The target is large ribosomal subunit protein uL23 from Onion yellows phytoplasma.

Target sequence: MNKYYDLVKAPIITELTNKLIERQNKYTFKVAKTANKVEIKKALESIFQVKVLSVNTRNVLPQFKRKGKFEGYTSGYKKAICKVAPGQKIEILANE

Starting nanobody, numbered sequentially along the chain: QVQLVESGGGLVQAGASLRLSCAASGSTGDYTTFSAGWYRQAPGKQRELVAAIIDKFDTTNYADSVKGRFTISRDRAKNMVYLQMNSLKPEDTAVYYCNFRYILRDEIRESWGQGTQVTVSS

Folding the sequences together gives this model.
């Protein structure tokens, strides 16, 4: 298994993350819990063909959830907020 | 190590179309592509991304200056990446370079082609 291929899981699309894109050119991703900032930067740059200026990460812990008659814990994950160079963008809304 | 060879450039008049091709070969092992892209560089300017295919998320990205006119595509069976350039303008005059970013032997790698000249006369 290649760590870089599975490192970036999915974009996180919310009202807040959309504001970060519009105002600061920052994109938010769900990444592997074990990923560090250097790995995240390299992976994003290679996946999207962009230059990443900075990466900030935050761990999101497992949470207990009940959905109808089912209950359990969400998987934890790491959230990465990545600033992309001016004039460059990531087109993630068209396919998500 | 993946080798890239571009072709399809030339001299055309404004409004014409060209199709650039990028052939990938020469790998000494299995590799997995993250993305493929076309860049261009005009004299005295920095190399800029024109279009990219993002394999992991099955999407494409285009520079604003070429949206609606250029289309990137690929033929995975032939290991080819294409750039269809329609409604060409003199401003599109540049050397166009193909770029692959990929994983080989558990490491991220990057390969560039030699470039192909596109000249658009008014």
């Amino acid at each position: 298994m290649n760590k870089y291929y599975d490192l970036v899981k999915a974009p996180i699309i919310t009202e807040l993350t959309n504001k970060l894109i519009e105002r600061q050119n920052k994109y938010t991703f769900k990444v592997a819990k074990t990923a560090n900032k250097v790995e995240i930067k390299k992976a994003l740059e290679s996946i999207f063909q962009v230059k990443v200026l900075s990466v900030n990460t935050r761990n999101v812990l497992p949470q207990f959830k009940r959905k109808g008659k089912f209950e359990g814990y969400t998987s934890g994950y790491k959230k990465a907020i990545c600033k992309v160079a001016p004039g460059q963008k990531i087109e993630i809304l068209a396919n998500e | 190590q993946v080798q890239l060879v571009e072709s399809g450039g030339g001299l055309v008049q404004a409004g014409a179309s060209l199709r650039l091709s990028c052939a990938a070969s020469g790998s000494t092992g299995d590799y997995t592509t993250f993305s493929a892209g076309w860049y261009r560089q005009a004299p005295g300017k920095q190399r800029e991304l024109v279009a990219a295919i993002i394999d992991k998320f099955d999407t494409t990205n285009y520079a604003d200056s070429v949206k609606g006119r250029f289309t990137i595509s690929r033929d995975r069976a032939k290991n080819m990446v294409y750039l269809q350039m329609n409604s060409l303008k003199p401003e599109d005059t540049a050397v166009y370079y193909c770029n692959f970013r990929y994983i080989l032997r558990d490491e991220i790698r990057e390969s560039w082609g030699q470039g192909t000249q596109v000249t658009v006369s008014s």

Nothing here is measured in a lab: the structures are computed, and each effect is judged from the predicted interface.

## Candidate 1: positions 35 and 61

The binder changes S to F at position 35 and N to K at position 61. S35 hydrogen-bonds to the target's Q49 and S46 backbone, and N61 to its K89 backbone. The candidate is predicted to bind far worse. The pose shifts, with F35 resting against Q49 and K61 only grazing it. Phenylalanine cannot replace serine's hydrogen bonds, which probably contributes. The start remains the running best.

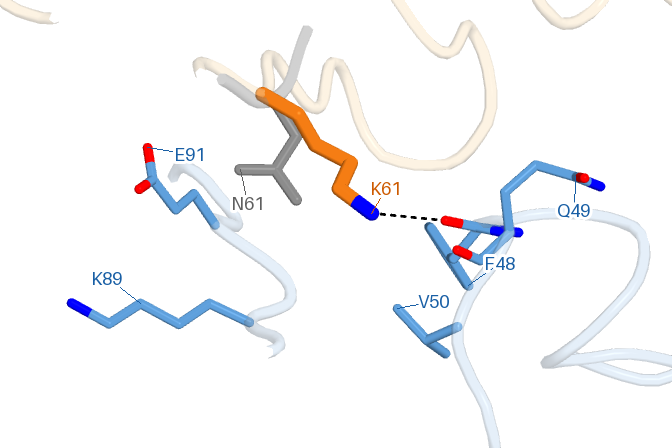
N to K at position 61, with the old side chain gray, the new one orange, and target residues including Q49, K89 and E91 blue. Dashes in these pictures mark polar contacts in a single prediction; the discussion ignores those that don't recur across predictions.

## Candidate 2: positions 37 and 57

Next come G to Q at position 37 and F to N at position 57. G37 just brushes the target's Q49, while F57 lies against its P11, I47 and F48. The predicted effect is strongly negative, and no reliable pose emerges. Asparagine may be too small and polar for that hydrophobic patch, or glutamine may crowd the space glycine left.

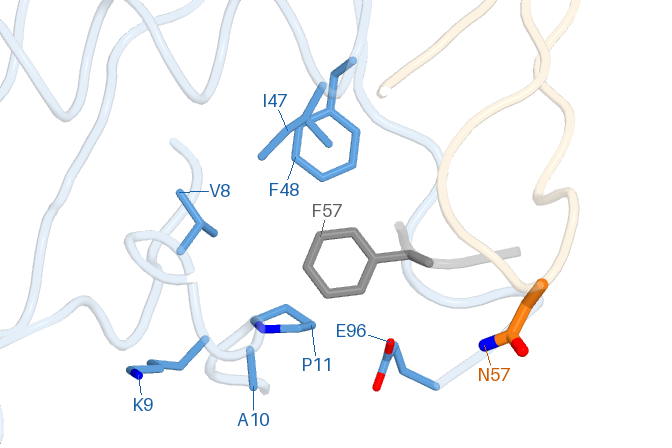
F to N at position 57, laid onto the earlier pose near target P11, I47 and F48.

## Candidate 3: positions 57, 58 and 103

The changes are F to Y at position 57, D to T at position 58 and I to E at position 103. F57 covers the hydrophobic patch, D58 has no lasting contact, and I103 touches the target's N2, Y4 and Y5. This candidate is predicted to bind better, and all three changes enter the running best.

Y57 keeps the same partners, and T58 stays free. E103 now hydrogen-bonds to the target backbone at K3, Y4 and Y5, and binder T32 gains a hydrogen bond to target N2, although the salt bridge from binder K67 to target E91 goes. A carboxylate suits exposed backbone NH groups, so E103 is the likeliest contributor, but its effect is not isolated.

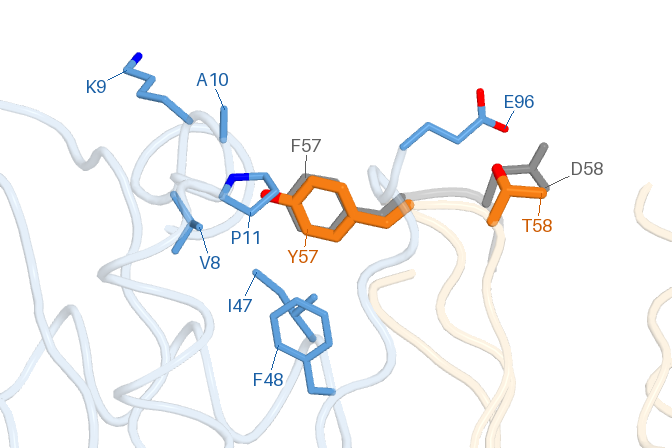
F to Y at position 57 and D to T at position 58, with target P11, I47 and F48.

## Candidate 4: positions 56, 101 and 103

Here we have K to Y at position 56, R to T at position 101 and E to Q at position 103. All three old residues hydrogen-bond to target backbone: K56 at Y5 and V8, R101 at E45, and E103 from K3 to Y5. Predicted binding is much worse, with no dependable placement. Removing charged groups suited to these backbone sites may be the cause.

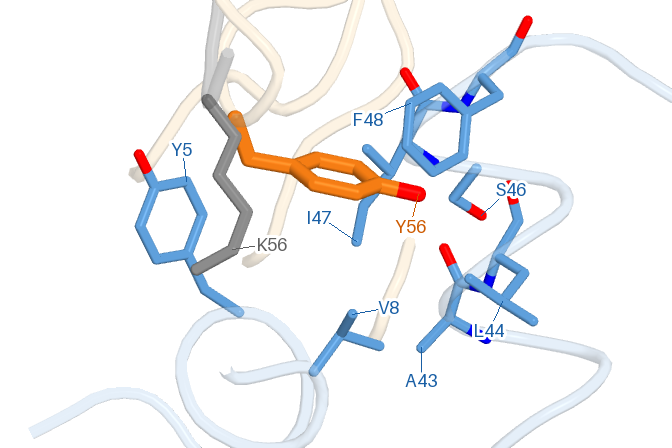
K to Y at position 56, laid onto the earlier pose near target Y5, V8 and I47.

## Candidate 5: positions 101, 106 and 108

Within CDR3, the changes are R to F at position 101, D to E at position 106 and I to V at position 108. R101 bonds to the target's E45 backbone and Q49, D106 touches its K3, and I108 meets its Y4, K42 and S46. The predicted effect is large and negative, leaving the pose uncertain. Losing arginine's hydrogen bonds is the main suspect, since the other changes are conservative.

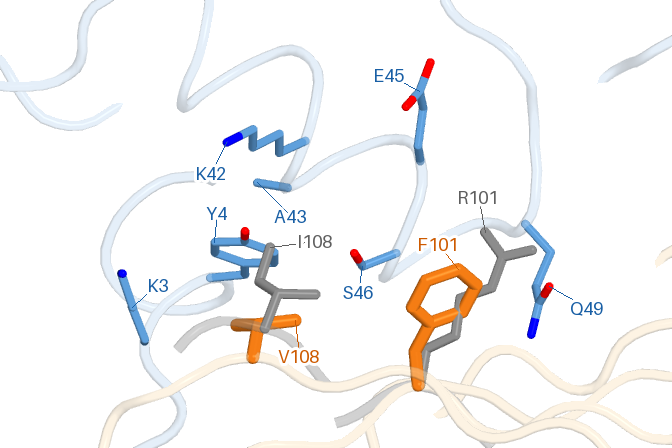
R to F at position 101 and I to V at position 108, with target Y4, K42, E45 and Q49.

## Candidate 6: positions 34, 57 and 103

This candidate has F to I at position 34, Y to F at position 57 and E to I at position 103. F34 spans the target's Y4, Y5, S46 and I47, Y57 covers the P11 patch, and E103 holds the N-terminal backbone. It is predicted to bind worse. F57 gains target neighbors, including V8 and A10, but I34 loses Y4 and S46, and I103 makes no backbone bonds. A looser hold on the target's N-terminus probably outweighs any gain.

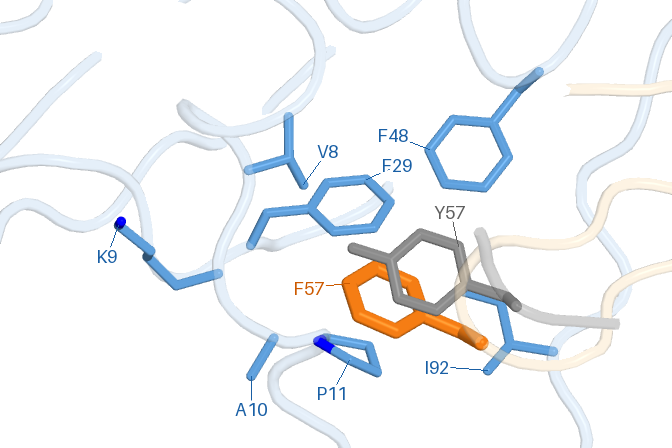
Y to F at position 57, with target V8, A10, P11, F29 and F48.

## Candidate 7: positions 34, 103 and 106

Now the changes are F to V at position 34, E to T at position 103 and D to G at position 106. Between them, the old residues contact the target from N2 to Y5, and F34 also meets S46 and I47. The candidate is predicted to bind much worse. V34 misses Y4, T103 touches only N2, and G106 hardly reaches the target. These side chains appear too short to hold the N-terminus.

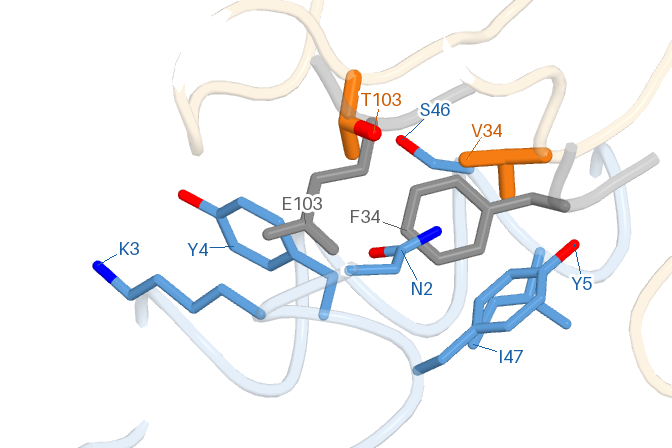
F to V at position 34 and E to T at position 103, with target N2 to Y5, S46 and I47.

## Candidate 8: positions 33 and 35

In CDR1, we have T to Y at position 33 and S to L at position 35. T33 skims the target's Y5, and S35 bonds to its S46 and Q49. The predicted effect is sharply negative. The binder docks differently, with L35 against Y5 and Y33 making no stable contact. Leucine adds bulk and removes a hydroxyl, which may disrupt the original fit.

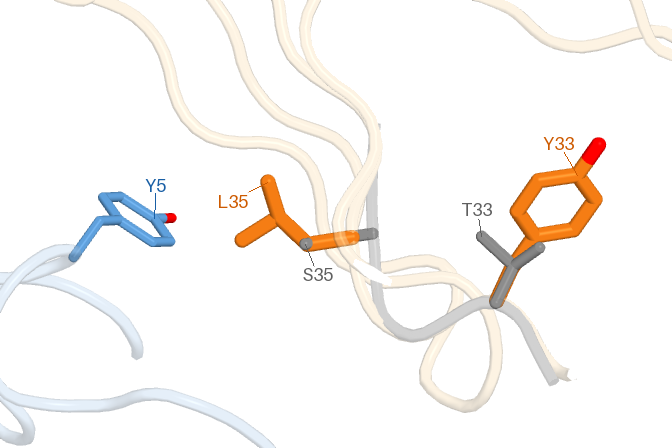
S to L at position 35 and T to Y at position 33 near target Y5, with the old binder laid onto the new pose.

## Candidate 9: positions 57, 61 and 106

The changes are Y to D at position 57, N to W at position 61 and D to Y at position 106. The old residues meet the target's P11 patch, K89 backbone and K3, respectively. Binding is predicted to be far worse. In a different pose, W61 meets target M1, Y106 meets target K67, and D57 has no steady partner. Burying aspartate in the original hydrophobic patch would probably be costly.

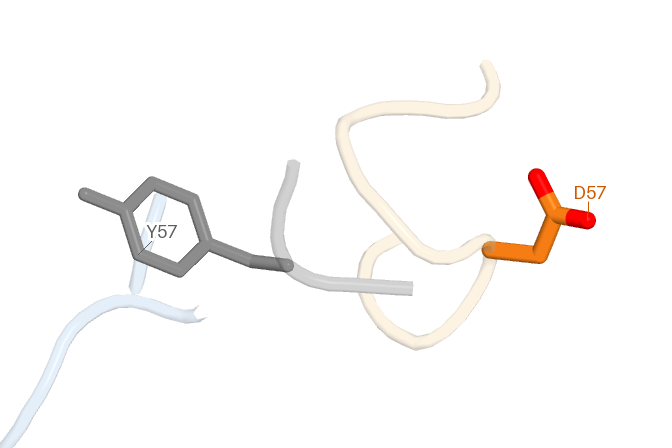
Y to D at position 57, with the old binder laid onto the new pose and no target residue close enough to draw.

## Candidate 10: positions 56 and 106

This pair is K to I at position 56 and D to L at position 106. K56 bonds to the target backbone at Y5 and V8, and D106 lies beside its K3. The predicted effect is strongly negative. The binder relocates, putting I56 by the target's P11 and L93, and L106 by its K67. Isoleucine has no amino group to offer backbone carbonyls, which may release the original pose.

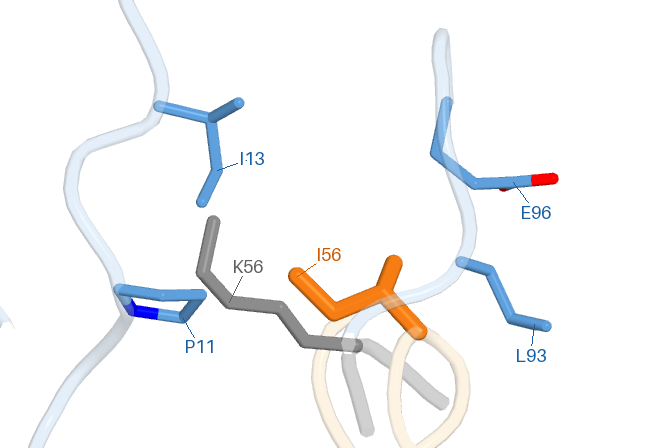
K to I at position 56 near target P11 and L93, with the old binder laid onto the new pose.

## Candidate 11: positions 32, 101 and 106

Next are T to F at position 32, R to K at position 101 and D to E at position 106. T32 touches the target's N2 and Y5, R101 its E45, S46 and Q49, and D106 its K3. The candidate is predicted to bind far worse and has no trustworthy pose. Charges are preserved, so shape may matter: lysine lacks arginine's broad hydrogen-bonding group, and phenylalanine may be too bulky.

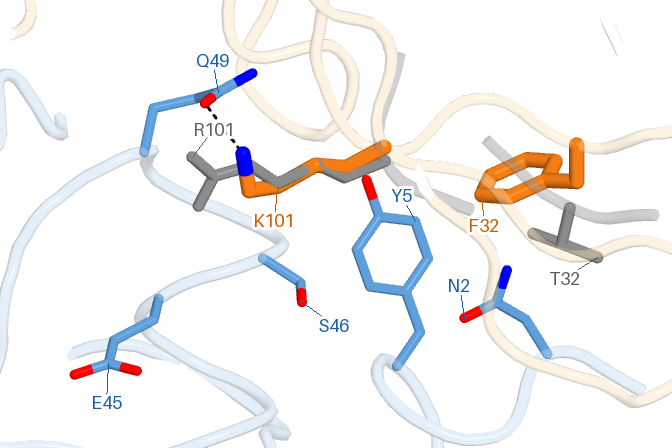
T to F at position 32 and R to K at position 101, with target N2, Y5, E45 and Q49.

## Candidate 12: positions 32, 35 and 57

The binder changes T to N at position 32, S to Q at position 35 and Y to I at position 57. T32 bonds to the target's N2, S35 bonds to its S46 and Q49, and Y57 covers the P11 patch. The predicted effect is heavily negative, and the placement is unresolved. Glutamine may be too long for serine's site, and isoleucine may cover the patch less well than a ring.

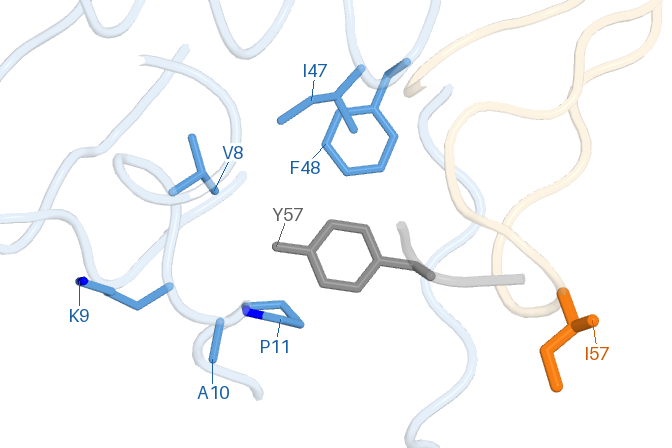
Y to I at position 57, laid onto the earlier pose near target P11, I47 and F48.

## Candidate 13: positions 32 and 57

Here the changes are T to I at position 32 and Y to F at position 57. T32 bonds to the target's N2 and leans on its Y5, while Y57 meets its P11, I47 and F48. The predicted effect is positive, and both changes join the running best.

I32 keeps both neighbors without the hydrogen bond, and F57 adds the target's V8 and A10. Better nonpolar packing is a plausible reason, though neither change is tested alone. F57 also appears in candidate 6, which suggests that the losses at positions 34 and 103 caused that decline.

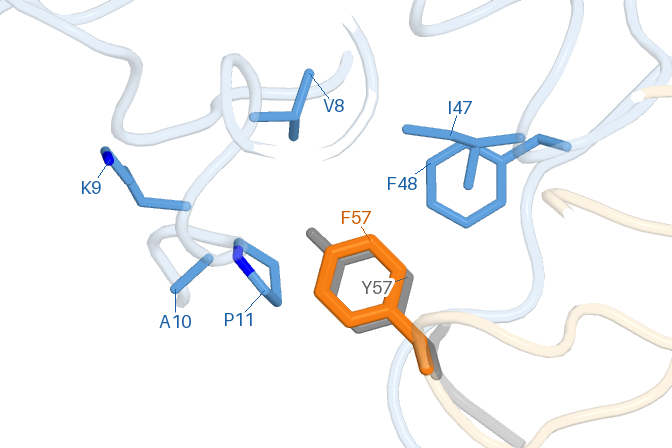
Y to F at position 57, with target V8, A10, P11, I47 and F48.

## Candidate 14: positions 34, 57 and 108

This candidate carries F to Y at position 34, F to L at position 57 and I to A at position 108. F34 and I108 both touch the target's Y4 and S46, and F57 fills the P11 patch. It is predicted to bind much worse, without a credible pose. Leucine and alanine remove packing surface, and tyrosine's hydroxyl may not fit.

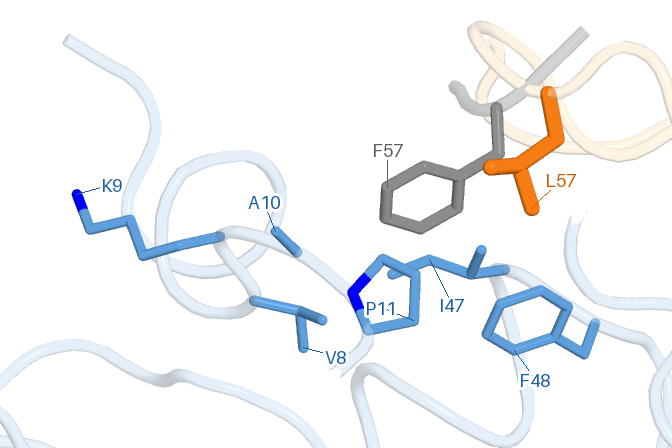
F to L at position 57, laid onto the earlier pose near target V8, P11 and F48.

## Candidate 15: positions 57 and 99

We now have F to M at position 57 and N to H at position 99. F57 sits in the hydrophobic patch, and N99 hydrogen-bonds to the target's Q49. Predicted binding is far worse. In a new pose, M57 lies among the target's P11, F29, F48, I90 and I92, while H99 has no lasting contact. Hydrophobic contact alone apparently cannot preserve the arrangement around Q49.

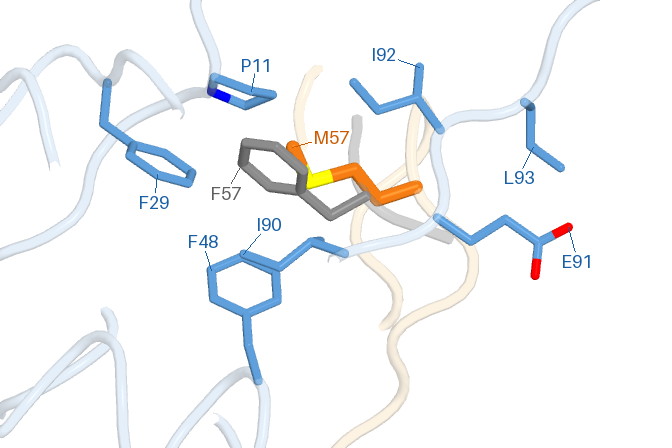
F to M at position 57 near target P11, F29, F48 and I92, with the old binder laid onto the new pose.

## Candidate 16: positions 32 and 34

The changes are I to Y at position 32 and F to V at position 34. I32 touches the target's N2 and Y5, and F34 its Y4, Y5, S46 and I47. The predicted effect is large and negative. Y32 keeps the same partners, but V34 loses Y4, and binder F57 loses I47. Every smaller residue tried at position 34 misses Y4, suggesting that the ring's reach matters.

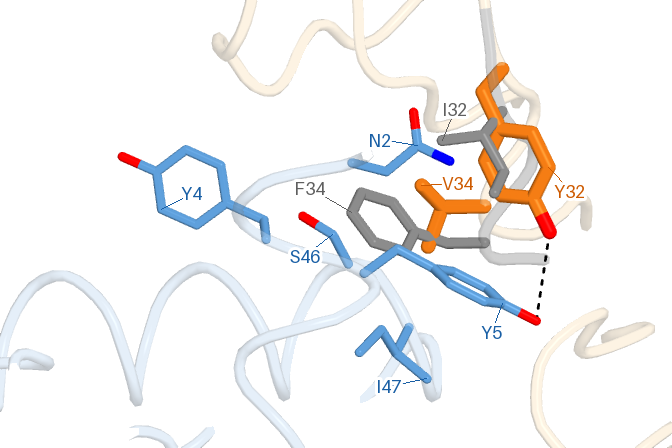
F to V at position 34 and I to Y at position 32, with target N2, Y4, Y5 and I47.

## Candidate 17: positions 54, 103 and 108

This set is I to F at position 54, E to R at position 103 and I to L at position 108. I54 rests on the target's I47 and F48, E103 bonds to its N-terminal backbone, and I108 meets its Y4, K42 and S46. The candidate is predicted to bind far worse, with no settled pose. Arginine is a poor partner for backbone NH groups and may repel target K3, though F54 could also crowd the interface.

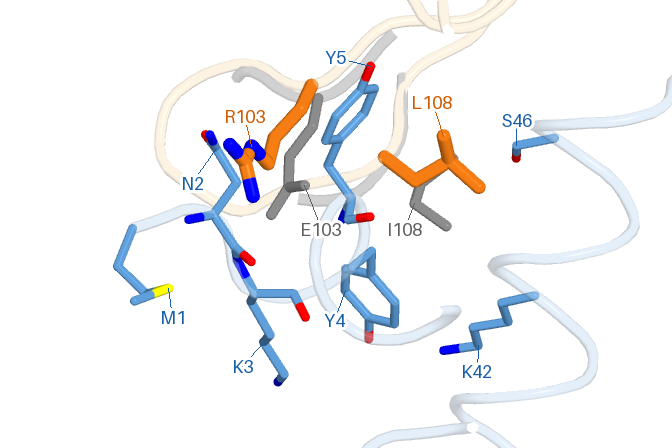
E to R at position 103 and I to L at position 108, laid onto the earlier pose near target K3, Y4 and K42.

## Candidate 18: positions 35 and 108

The changes are S to T at position 35 and I to N at position 108. S35 bonds to the target's Q49 and its backbone at S46 and I47, while I108 lies against its Y4, K42 and S46. The predicted effect is strongly negative, and the docking is uncertain. Even an added methyl may crowd serine's site, or asparagine may spoil the nonpolar contact with Y4.

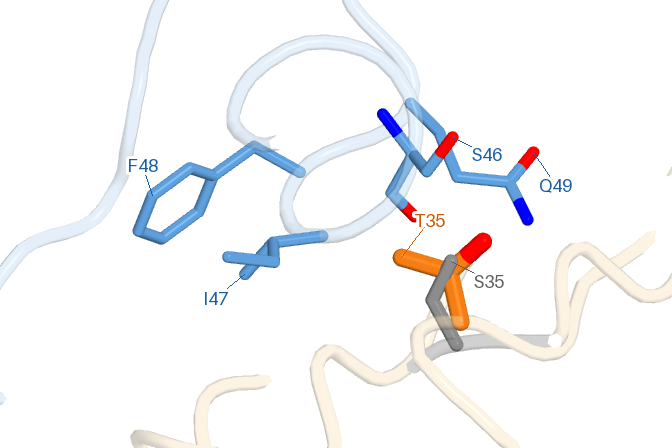
S to T at position 35, laid onto the earlier pose near target S46, I47 and Q49.

## What the predictions favor

Candidate 13 is the overall best, with a confidently modelled interface, and is predicted to bind better than the start. It retains T to I at position 32, D to T at position 58 and I to E at position 103, while position 57 returns to F.

Final sequence: QVQLVESGGGLVQAGASLRLSCAASGSTGDYITFSAGWYRQAPGKQRELVAAIIDKFTTTNYADSVKGRFTISRDRAKNMVYLQMNSLKPEDTAVYYCNFRYELRDEIRESWGQGTQVTVSS

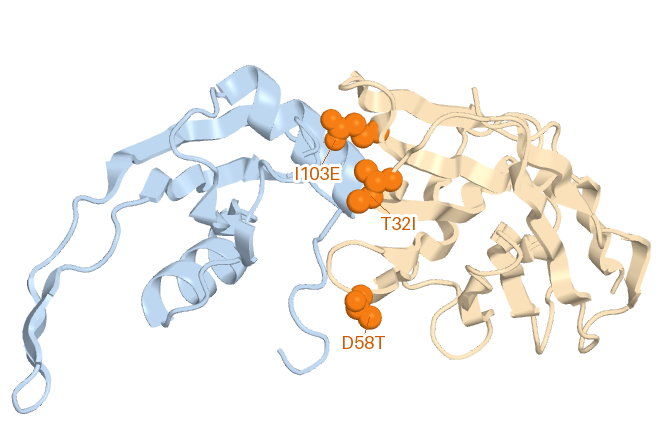
The final complex, with the target pale blue, the binder pale orange and side chains that differ from the start as orange spheres.

Because changes always come in groups, these preferences are inferences. At the target's N-terminus, the predictions favor binder E103 for backbone hydrogen bonds, with I32, F34 and I108 supplying nonpolar contact around Y4 and Y5. The target's P11, I47 and F48 patch suits an aromatic ring at binder position 57, supported by I54.

The polar contacts appear to need a precise fit. The predictions favor keeping the binder's small S35, along with Y39 and N99, around target Q49, and its long, basic K56 and R101 against target backbone. Binder N61 and D64 hold the edge at target K89. The changes to avoid are enlarging position 35, losing the ring at 34 or 57, replacing K56 or R101, and removing the carboxylate at 103.